Shaping a minibinder for an Apioideae bHLH protein

A phenylalanine, followed in its loop by three arginines, marks one end of the binding site on this bHLH domain-containing protein from Apioideae. Beside the loop lie a valine-rich helix and the edge of a β-strand.

Target sequence: MKVDEETRGEAYKRSNERLRRKNFADSCSVLQSIVPNLLPKATKERIVSGTIEYIRELEHDISVLEKLKRSISEKLEANSVLFSFGDRGSAVEVRASGGVAFFGIEAEFRRRLVVDIVKVFDKYGVEILAANVAVDEHRRKLVVTVTANVGGGERGKVVIEMIRRDILFV

Starting binder sequence: DEERRRAFRRALDRLLEIIERYEERALRDPGRALQMQIRILRDGALTLRVRIRGDDDDDDDEVRTYRLSAAD

Predicted structure:
């Protein structure tokens, strides 16, 4: 009677351990398929530590992106003004509110400059509501203001940044 | 909606041709300031107003207005 109960208890323990090992191995296999840079024959300990490192990298990346997102949002909302300067002496000022953005552009006047500026807004499918162009008497500086329907939310903010960057290289 | 986009693009192309001519003129005739005003109307037409300043003695500002529509 004692031998039968001990044998039954040991079989139960072996069955539980076998299930536990199978579940752990399955989880490690899933992690290897998901986590980059894990070696195909990595030990279970290296799989776990590599996963932890990957999670920490992702958390860092999320933190950096959230900080960048807040910085962009604060600049667009708080003062609604962005200033930037191009290599050729161009300057771009952006003010945005309610899905509408105002672009102030100053650049050296050259052939097709106004055409190229208008084409930047057309490239992103942005509707120009109004634009004003002034060329000074000495033909050295062009001042352009553009009021445009860029759309609200995060998409609008992305479109504004794309236009701003393209204008700097006109 | 696709027809509206094509109509707008045709009007925009005509606008760009006119703008290019005035840019070329401004480069060839220094000493007179150039101003342009571009607006989109509610019906989707584009307007362009061009002003070229005259000399003070002449009091001769040249002003032209263009209305660009996909209809024509």
């Amino acid at each position: 009677m004692k031998v039968d109960e001990e044998t039954r208890g040991e079989a139960y323990k072996r069955s539980n351990e076998r299930l536990r090992r199978k579940n752990f191995a399955d989880s490690c296999s899933v992690l290897q398929s998901i986590v980059p840079n894990l070696l195909p024959k990595a030990t279970k300990e290296r799989i776990v530590s590599g996963t932890i490192e990957y999670i920490r990298e992702l958390e860092h990346d999320i933190s950096v992106l959230e900080k960048l997102k807040r910085s962009i949002s604060e600049k667009l909302e708080a003062n609604s003004v962005l200033f930037s300067f191009g290599d050729r002496g161009s300057a771009v000022e952006v003010r945005a509110s309610g899905g509408v953005a105002f672009f102030g552009i100053e650049a050296e006047f050259r052939r097709r400059l106004v055409v190229d500026i208008v084409k930047v807004f057309d490239k992103y499918g942005v509707e120009i509501l109004a634009a004003n162009v002034a060329v000074d008497e000495h033909r050295r500086k062009l001042v352009v203001t553009v009021t445009a329907n860029v759309g609200g939310g995060e998409r609008g903010k992305v479109v504004i940044e794309m236009i701003r960057r393209d204008i700097l290289f006109v | 909606d696709e027809e509206r986009r094509r109509a707008f693009r045709r009007a925009l192309d005509r606008l760009l041709e006119i703008i290019e001519r005035y840019e070329e003129r401004a480069l060839r005739d220094p000493g007179r300031a150039l101003q342009m005003q571009i607006r989109i109307l509610r019906d989707g037409a584009l307007t362009l107003r061009v002003r070229i300043r005259g000399d003070d003695d002449d009091d001769d500002d040249e002003v032209r207005t263009y209305r660009l529509s996909a209809a024509d």

All structures and binding changes here come from computer prediction, with none measured at the bench.

The binder lays its first helix across the target's Phe109 loop and the adjoining helix, while its first strand pairs with the target strand running from Leu129 to Val135. The binder has 72 residues, so numbers above 100 always belong to the target. Mutations are made in the binder, and each variant is compared with the template, the best design so far.

The first variant is E20R+E23Y+M36D. Glu20 forms a salt bridge with target Arg112, Glu23 hydrogen-bonds to the backbone of Arg112, Leu113 and Val114, and Met36 pairs with and rests against Val133. The variant ranks far lower, and no reliable bound arrangement emerges. Tyrosine probably cannot replace a carboxylate at the start of the target helix, and aspartate puts a charge beside a valine, but the individual effects cannot be separated.

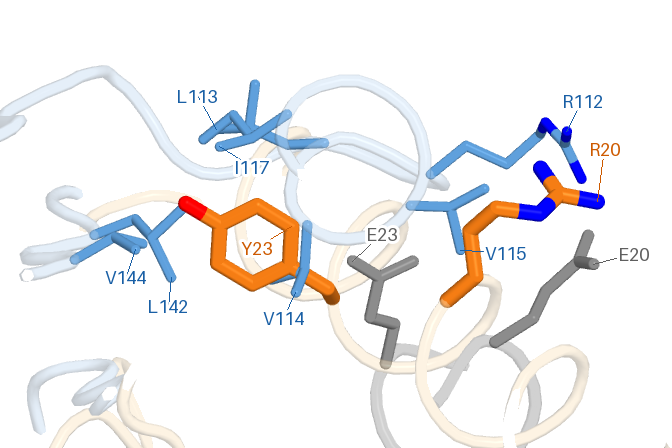
E23Y and E20R overlaid on the template near target Arg112 to Val115, with old side chains gray, new ones orange and target residues blue. These views use one predicted model apiece and draw its polar contacts as dashes; the description keeps to bonds found in a majority of the models.

Next comes L27W+L34F+M36T. Leu27 lies against target Phe109 and Arg111, while Leu34 and Met36 meet Val135 and Val133 along the paired strands. Predicted binding is greatly reduced, and the binder's position becomes uncertain. The larger rings may crowd their neighbors, and threonine may cover Val133 less well than methionine does.

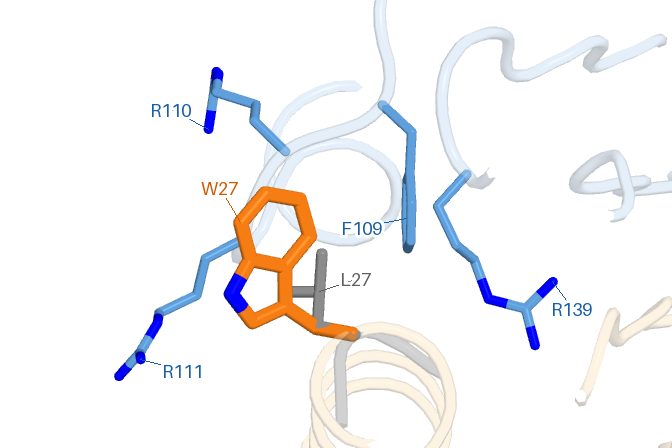
L27W overlaid on the template beside target Phe109, Arg110, Arg111 and Arg139.

L12V+L16S+I19F alters the face where the two helices meet. Leu12 touches target Asp122, Leu16 sits among Val115, Val118 and Lys119, and Ile19 covers Val114 and Val115. This combination is computed to be strongly unfavorable, with no dependable model of the complex. Shrinking two side chains and enlarging a third plausibly spoils the fit to the valine patch.

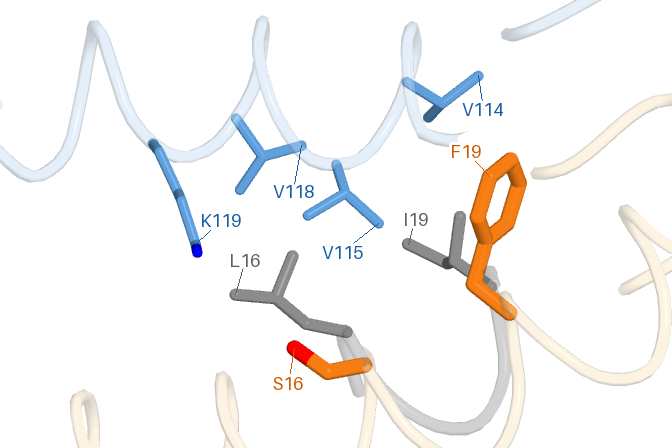
L16S and I19F overlaid on the template near target Val114, Val115, Val118 and Lys119.

A26D replaces an alanine that rests on target Phe109 and hydrogen-bonds through its backbone to Arg139. It ranks far lower, and the binder cannot be placed with confidence. Although arginines are nearby, the likely problem is the cost of stripping water from a carboxylate pressed against an aromatic ring.

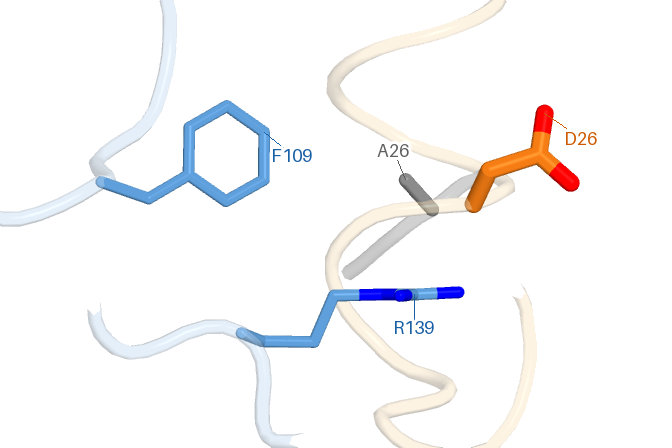
A26D overlaid on the template beside target Phe109 and Arg139.

R42F changes a binder loop residue that has no consistent contact with the target. Predicted binding is essentially unchanged. The phenylalanine finds no lasting partner either, which probably explains the indifference, and the starting design remains the template.

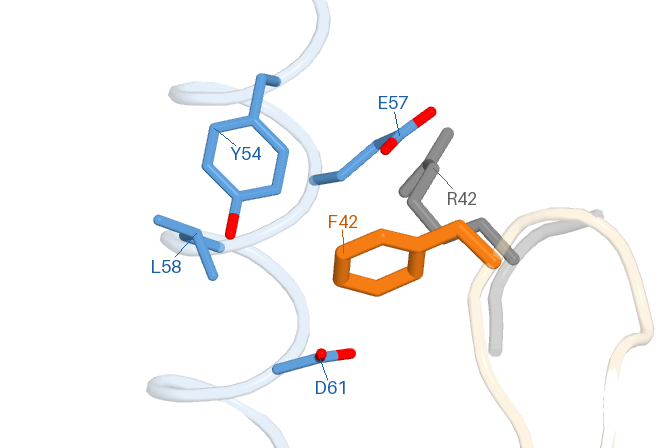
R42F, with the old binder overlaid on the new pose, near target Tyr54, Glu57, Leu58 and Asp61.

In R9Q+E20L+R39K, Arg9 and Glu20 begin in salt bridges with target Asp122 and Arg112, and Arg39 only grazes Leu129 and Ala130. The variant ranks higher and becomes the template. Gln9 hydrogen-bonds to Asp122, Leu20 lies against Arg111 and Arg112, and Lys39 stays peripheral. Binder Glu24 also gains packing against Arg111. An arginine has a hydrocarbon stem beneath its charged tip, so leucine may offer more here than an exposed salt bridge did, though any of the three mutations could be responsible.

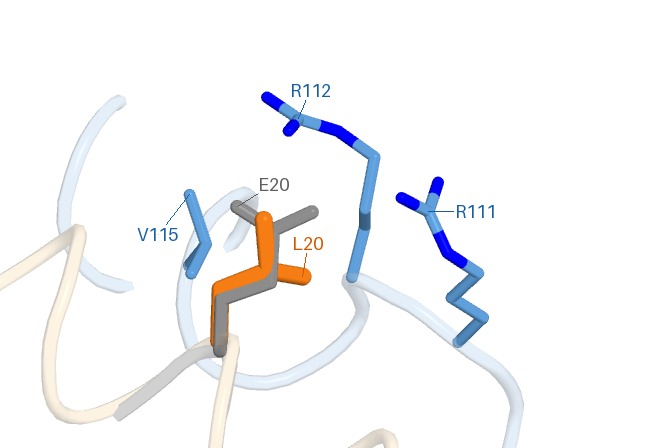
E20L beside target Arg111, Arg112 and Val115.

On this template, I19E replaces the isoleucine covering target Val114 and Val115. Predicted binding is sharply reduced, and no trustworthy complex results. The mutation presumably removes hydrophobic packing and buries a charge that the valine side chains cannot satisfy.

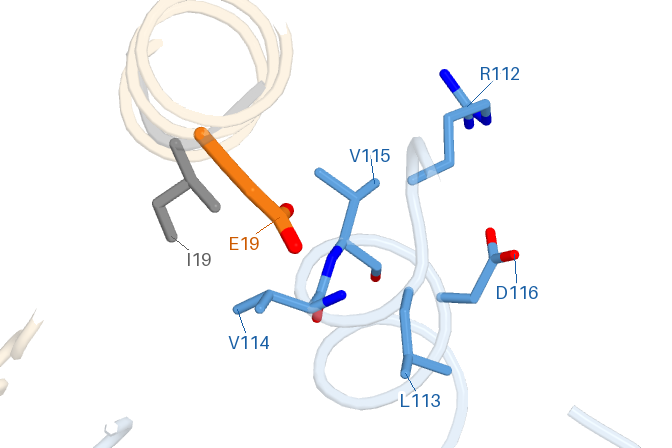
I19E overlaid on the template near target Arg112 to Asp116.

L34I exchanges isomers at the strand position that both pairs with target Val135 and packs against it. The mutation is computed to be unfavorable and is not kept. Ile34 retains the backbone hydrogen bonding but loses the packing. Isoleucine generally suits strands, yet leucine, which branches farther from the backbone, seems better shaped to reach this valine.

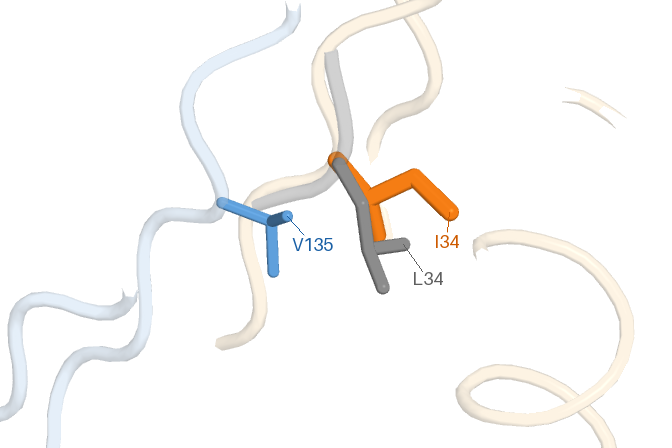
L34I opposite target Val135.

L16W+L34I combines that mutation with a change to the leucine lying among target Val115, Val118 and Lys119. The pair ranks far lower and yields no well-defined complex. Because the drop exceeds that of L34I alone, tryptophan probably adds a penalty of its own, perhaps by being too bulky to fit between the helices.

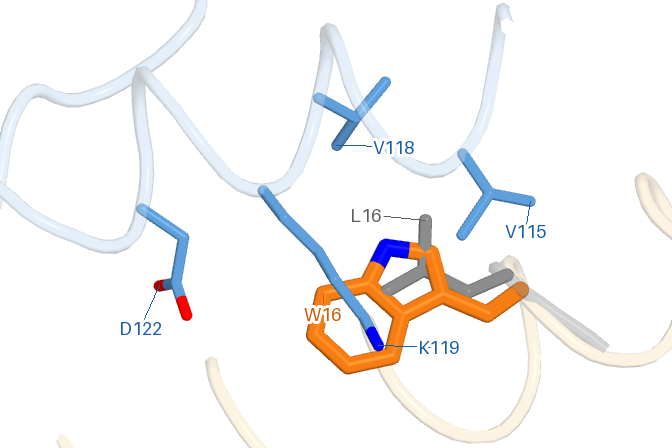
L16W overlaid on the template near target Val115, Val118, Lys119 and Asp122.

I40L+R42F concerns the loop after the binder's first strand. In the current template, Ile40 touches target Glu127 and Ile128, while Arg42 has no regular partner. Predicted binding is improved, and both mutations are carried forward. Leu40 packs against Glu127 and Leu129 and makes a backbone hydrogen bond with Leu129, while Phe42 remains unengaged. Elsewhere, Leu20 loses its contact with Arg111 and Glu23 its bond to Leu113. Since R42F was neutral on the starting design, Leu40 is the likelier contributor, perhaps by extending the strand pairing, but it is not tested alone.

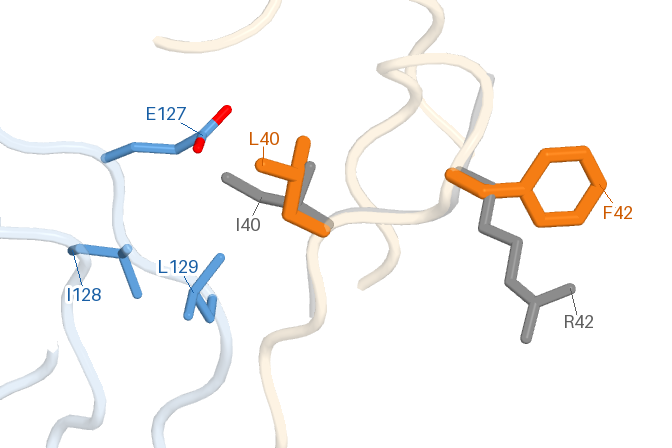
I40L and R42F, with the old binder overlaid on the new pose, near target Glu127, Ile128 and Leu129.

E23D+E24R alters neighboring glutamates. Glu23 now hydrogen-bonds to the backbone of target Arg112, Val114 and Val115, and Glu24 forms a salt bridge with Arg111. The variant ranks far lower. Of those backbone partners, Asp23 keeps only Arg112, and Arg24 brings a positive charge close to Arg111. Binder Asp13 also ends up near target Asp122. Shorter reach and charge repulsion are both plausible causes.

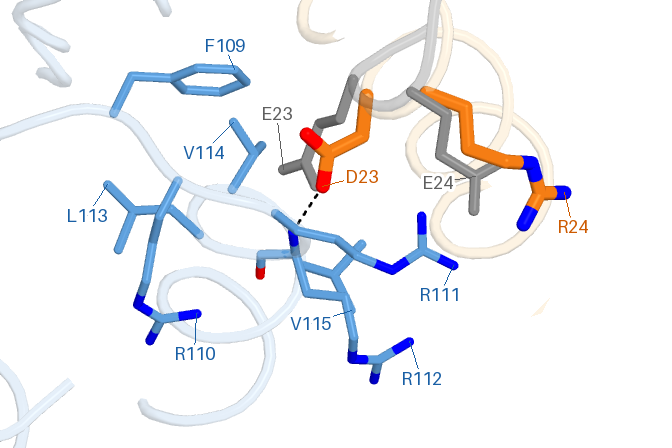
E23D and E24R beside target Phe109 to Val115.

A26V enlarges the alanine resting on target Phe109. It ranks about level with the template, which is retained. Val26 only brushes Phe109 and Arg139. Taken with A26D, this suggests that the position tolerates a little more nonpolar bulk, without benefit, but does not accept a negative charge.

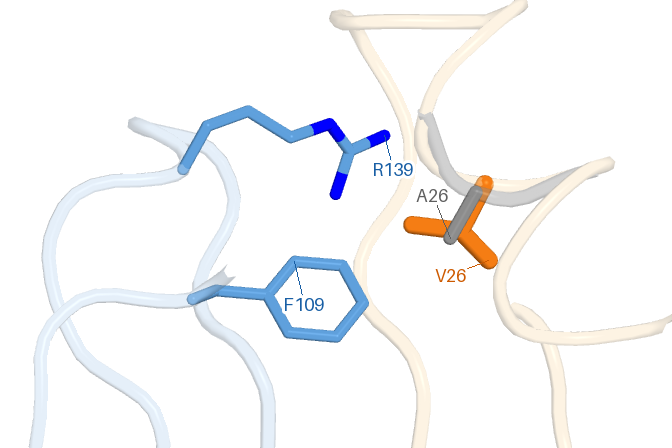
A26V beside target Phe109 and Arg139.

L41P replaces a loop leucine with no persistent target contact. The mutation is computed to be favorable and joins the template. Pro41 itself makes only glancing contact with Glu127 and Ile128, but its neighbors rearrange. Leu40 switches its backbone hydrogen bond from Leu129 to Ile128 and leaves Glu127, while Phe42 now lies across Gly125, Val126 and Glu127. Leu20 regains Arg111 and Glu23 regains Leu113, although Ile38 loses its packing on Ala131. Proline restricts the backbone and may hold the loop in a shape that suits the target.

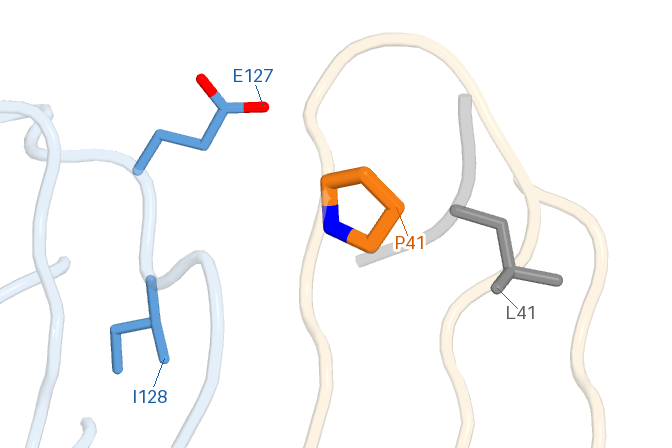
L41P, with the old binder overlaid on the new pose, near target Glu127 and Ile128.

L27M+F42I changes both ends of the interface. Leu27 contacts target Phe109 and Arg111, and Phe42 covers Gly125 to Glu127, with a backbone hydrogen bond to Glu127. Predicted binding is much reduced. Met27 keeps Phe109 but trades Arg111 for Arg110, Ile42 has no stable contact, and Leu40 loses its hold on Ile128. A new salt bridge from binder Lys39 to target Asp61 evidently does not compensate. The ring at position 42 may matter once proline precedes it, but methionine could share the blame.

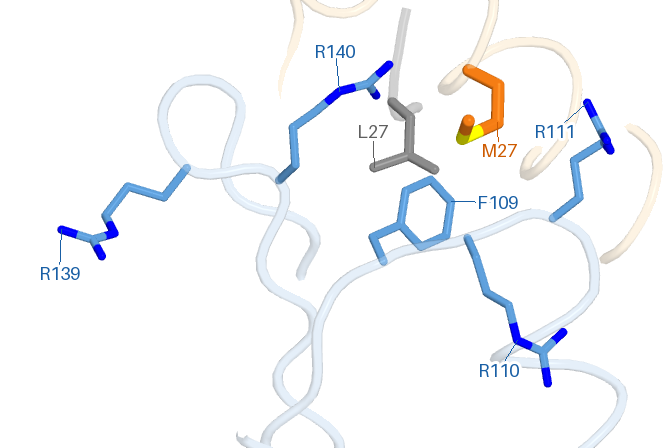
L27M near target Phe109, Arg110, Arg111, Arg139 and Arg140.

In L16H+E24M, the residues replaced are the leucine against target Val115, Val118 and Lys119 and the glutamate paired with Arg111. The variant ranks far lower. His16 no longer reaches Val118, Met24 touches Arg111 without a salt bridge, and Gln9 loses its bond to Asp122. Poorer hydrophobic packing and the missing charge pair may both contribute.

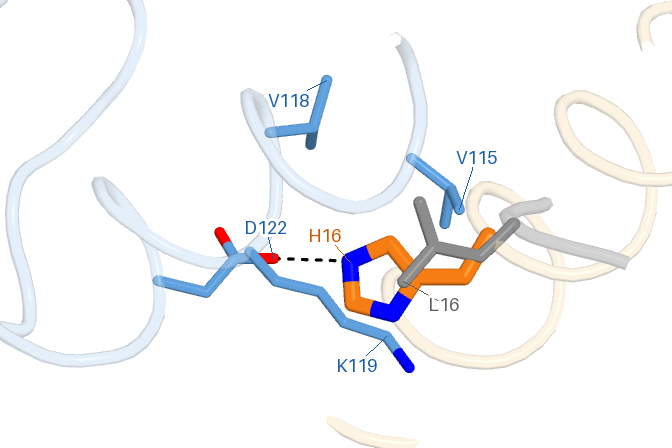
L16H near target Val115, Val118, Lys119 and Asp122.

E23F+E24D+I38V affects Glu23, bonded to the target backbone from Arg112 to Val115, Glu24, paired with Arg111, and Ile38, whose backbone pairs with Ala131. The combination is computed to be highly unfavorable. The binder shifts, with Phe23 settling against Phe109, Val135 and Leu142 and Asp24 losing steady contact, though Val38 keeps its strand pairing. The new hydrophobic contacts apparently cannot replace the polar ones that locate the helix.

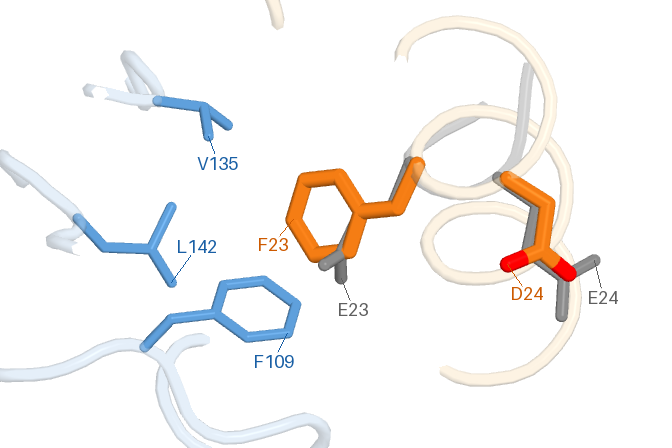
E23F and E24D, with the old binder overlaid on the new pose, near target Phe109, Val135 and Leu142.

The best design is therefore R9Q+E20L+R39K+I40L+L41P+R42F. It ranks far higher than the starting binder, and its interface is predicted with confidence.

Final binder sequence: DEERRRAFQRALDRLLEIILRYEERALRDPGRALQMQIKLPFDGALTLRVRIRGDDDDDDDEVRTYRLSAAD

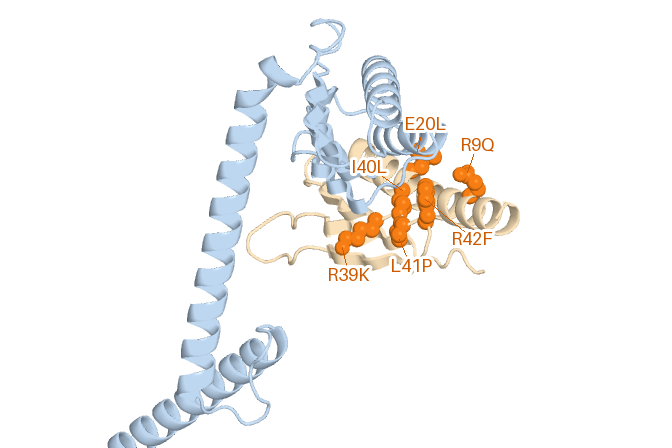
The final complex, with the target pale blue, the binder pale orange and side chains that differ from the start as orange spheres.

For this target, the predictions favor a binder helix with medium-sized aliphatic side chains, Leu16 and Ile19, over target Val114, Val115 and Val118. Toward the Phe109 loop they favor leucines at positions 20 and 27, a small nonpolar residue at 26, and two glutamates, Glu23 reaching the backbone at the start of the target helix and Glu24 pairing with Arg111. Apart from positions 19 and 26, these preferences rest on combined mutations and are less certain.

Along the target strand, the predictions favor backbone pairing through binder positions 34, 36, 38 and 40, with Leu34 and Met36 covering Val135 and Val133, and a Leu40–Pro41–Phe42 loop that brings a ring onto Gly125 to Glu127. They argue against negative charge at 19 or 26 and isoleucine at 34 and, more tentatively, against polar or very bulky residues at 16, shorter or aromatic replacements for Glu23, and positive charge facing Arg111.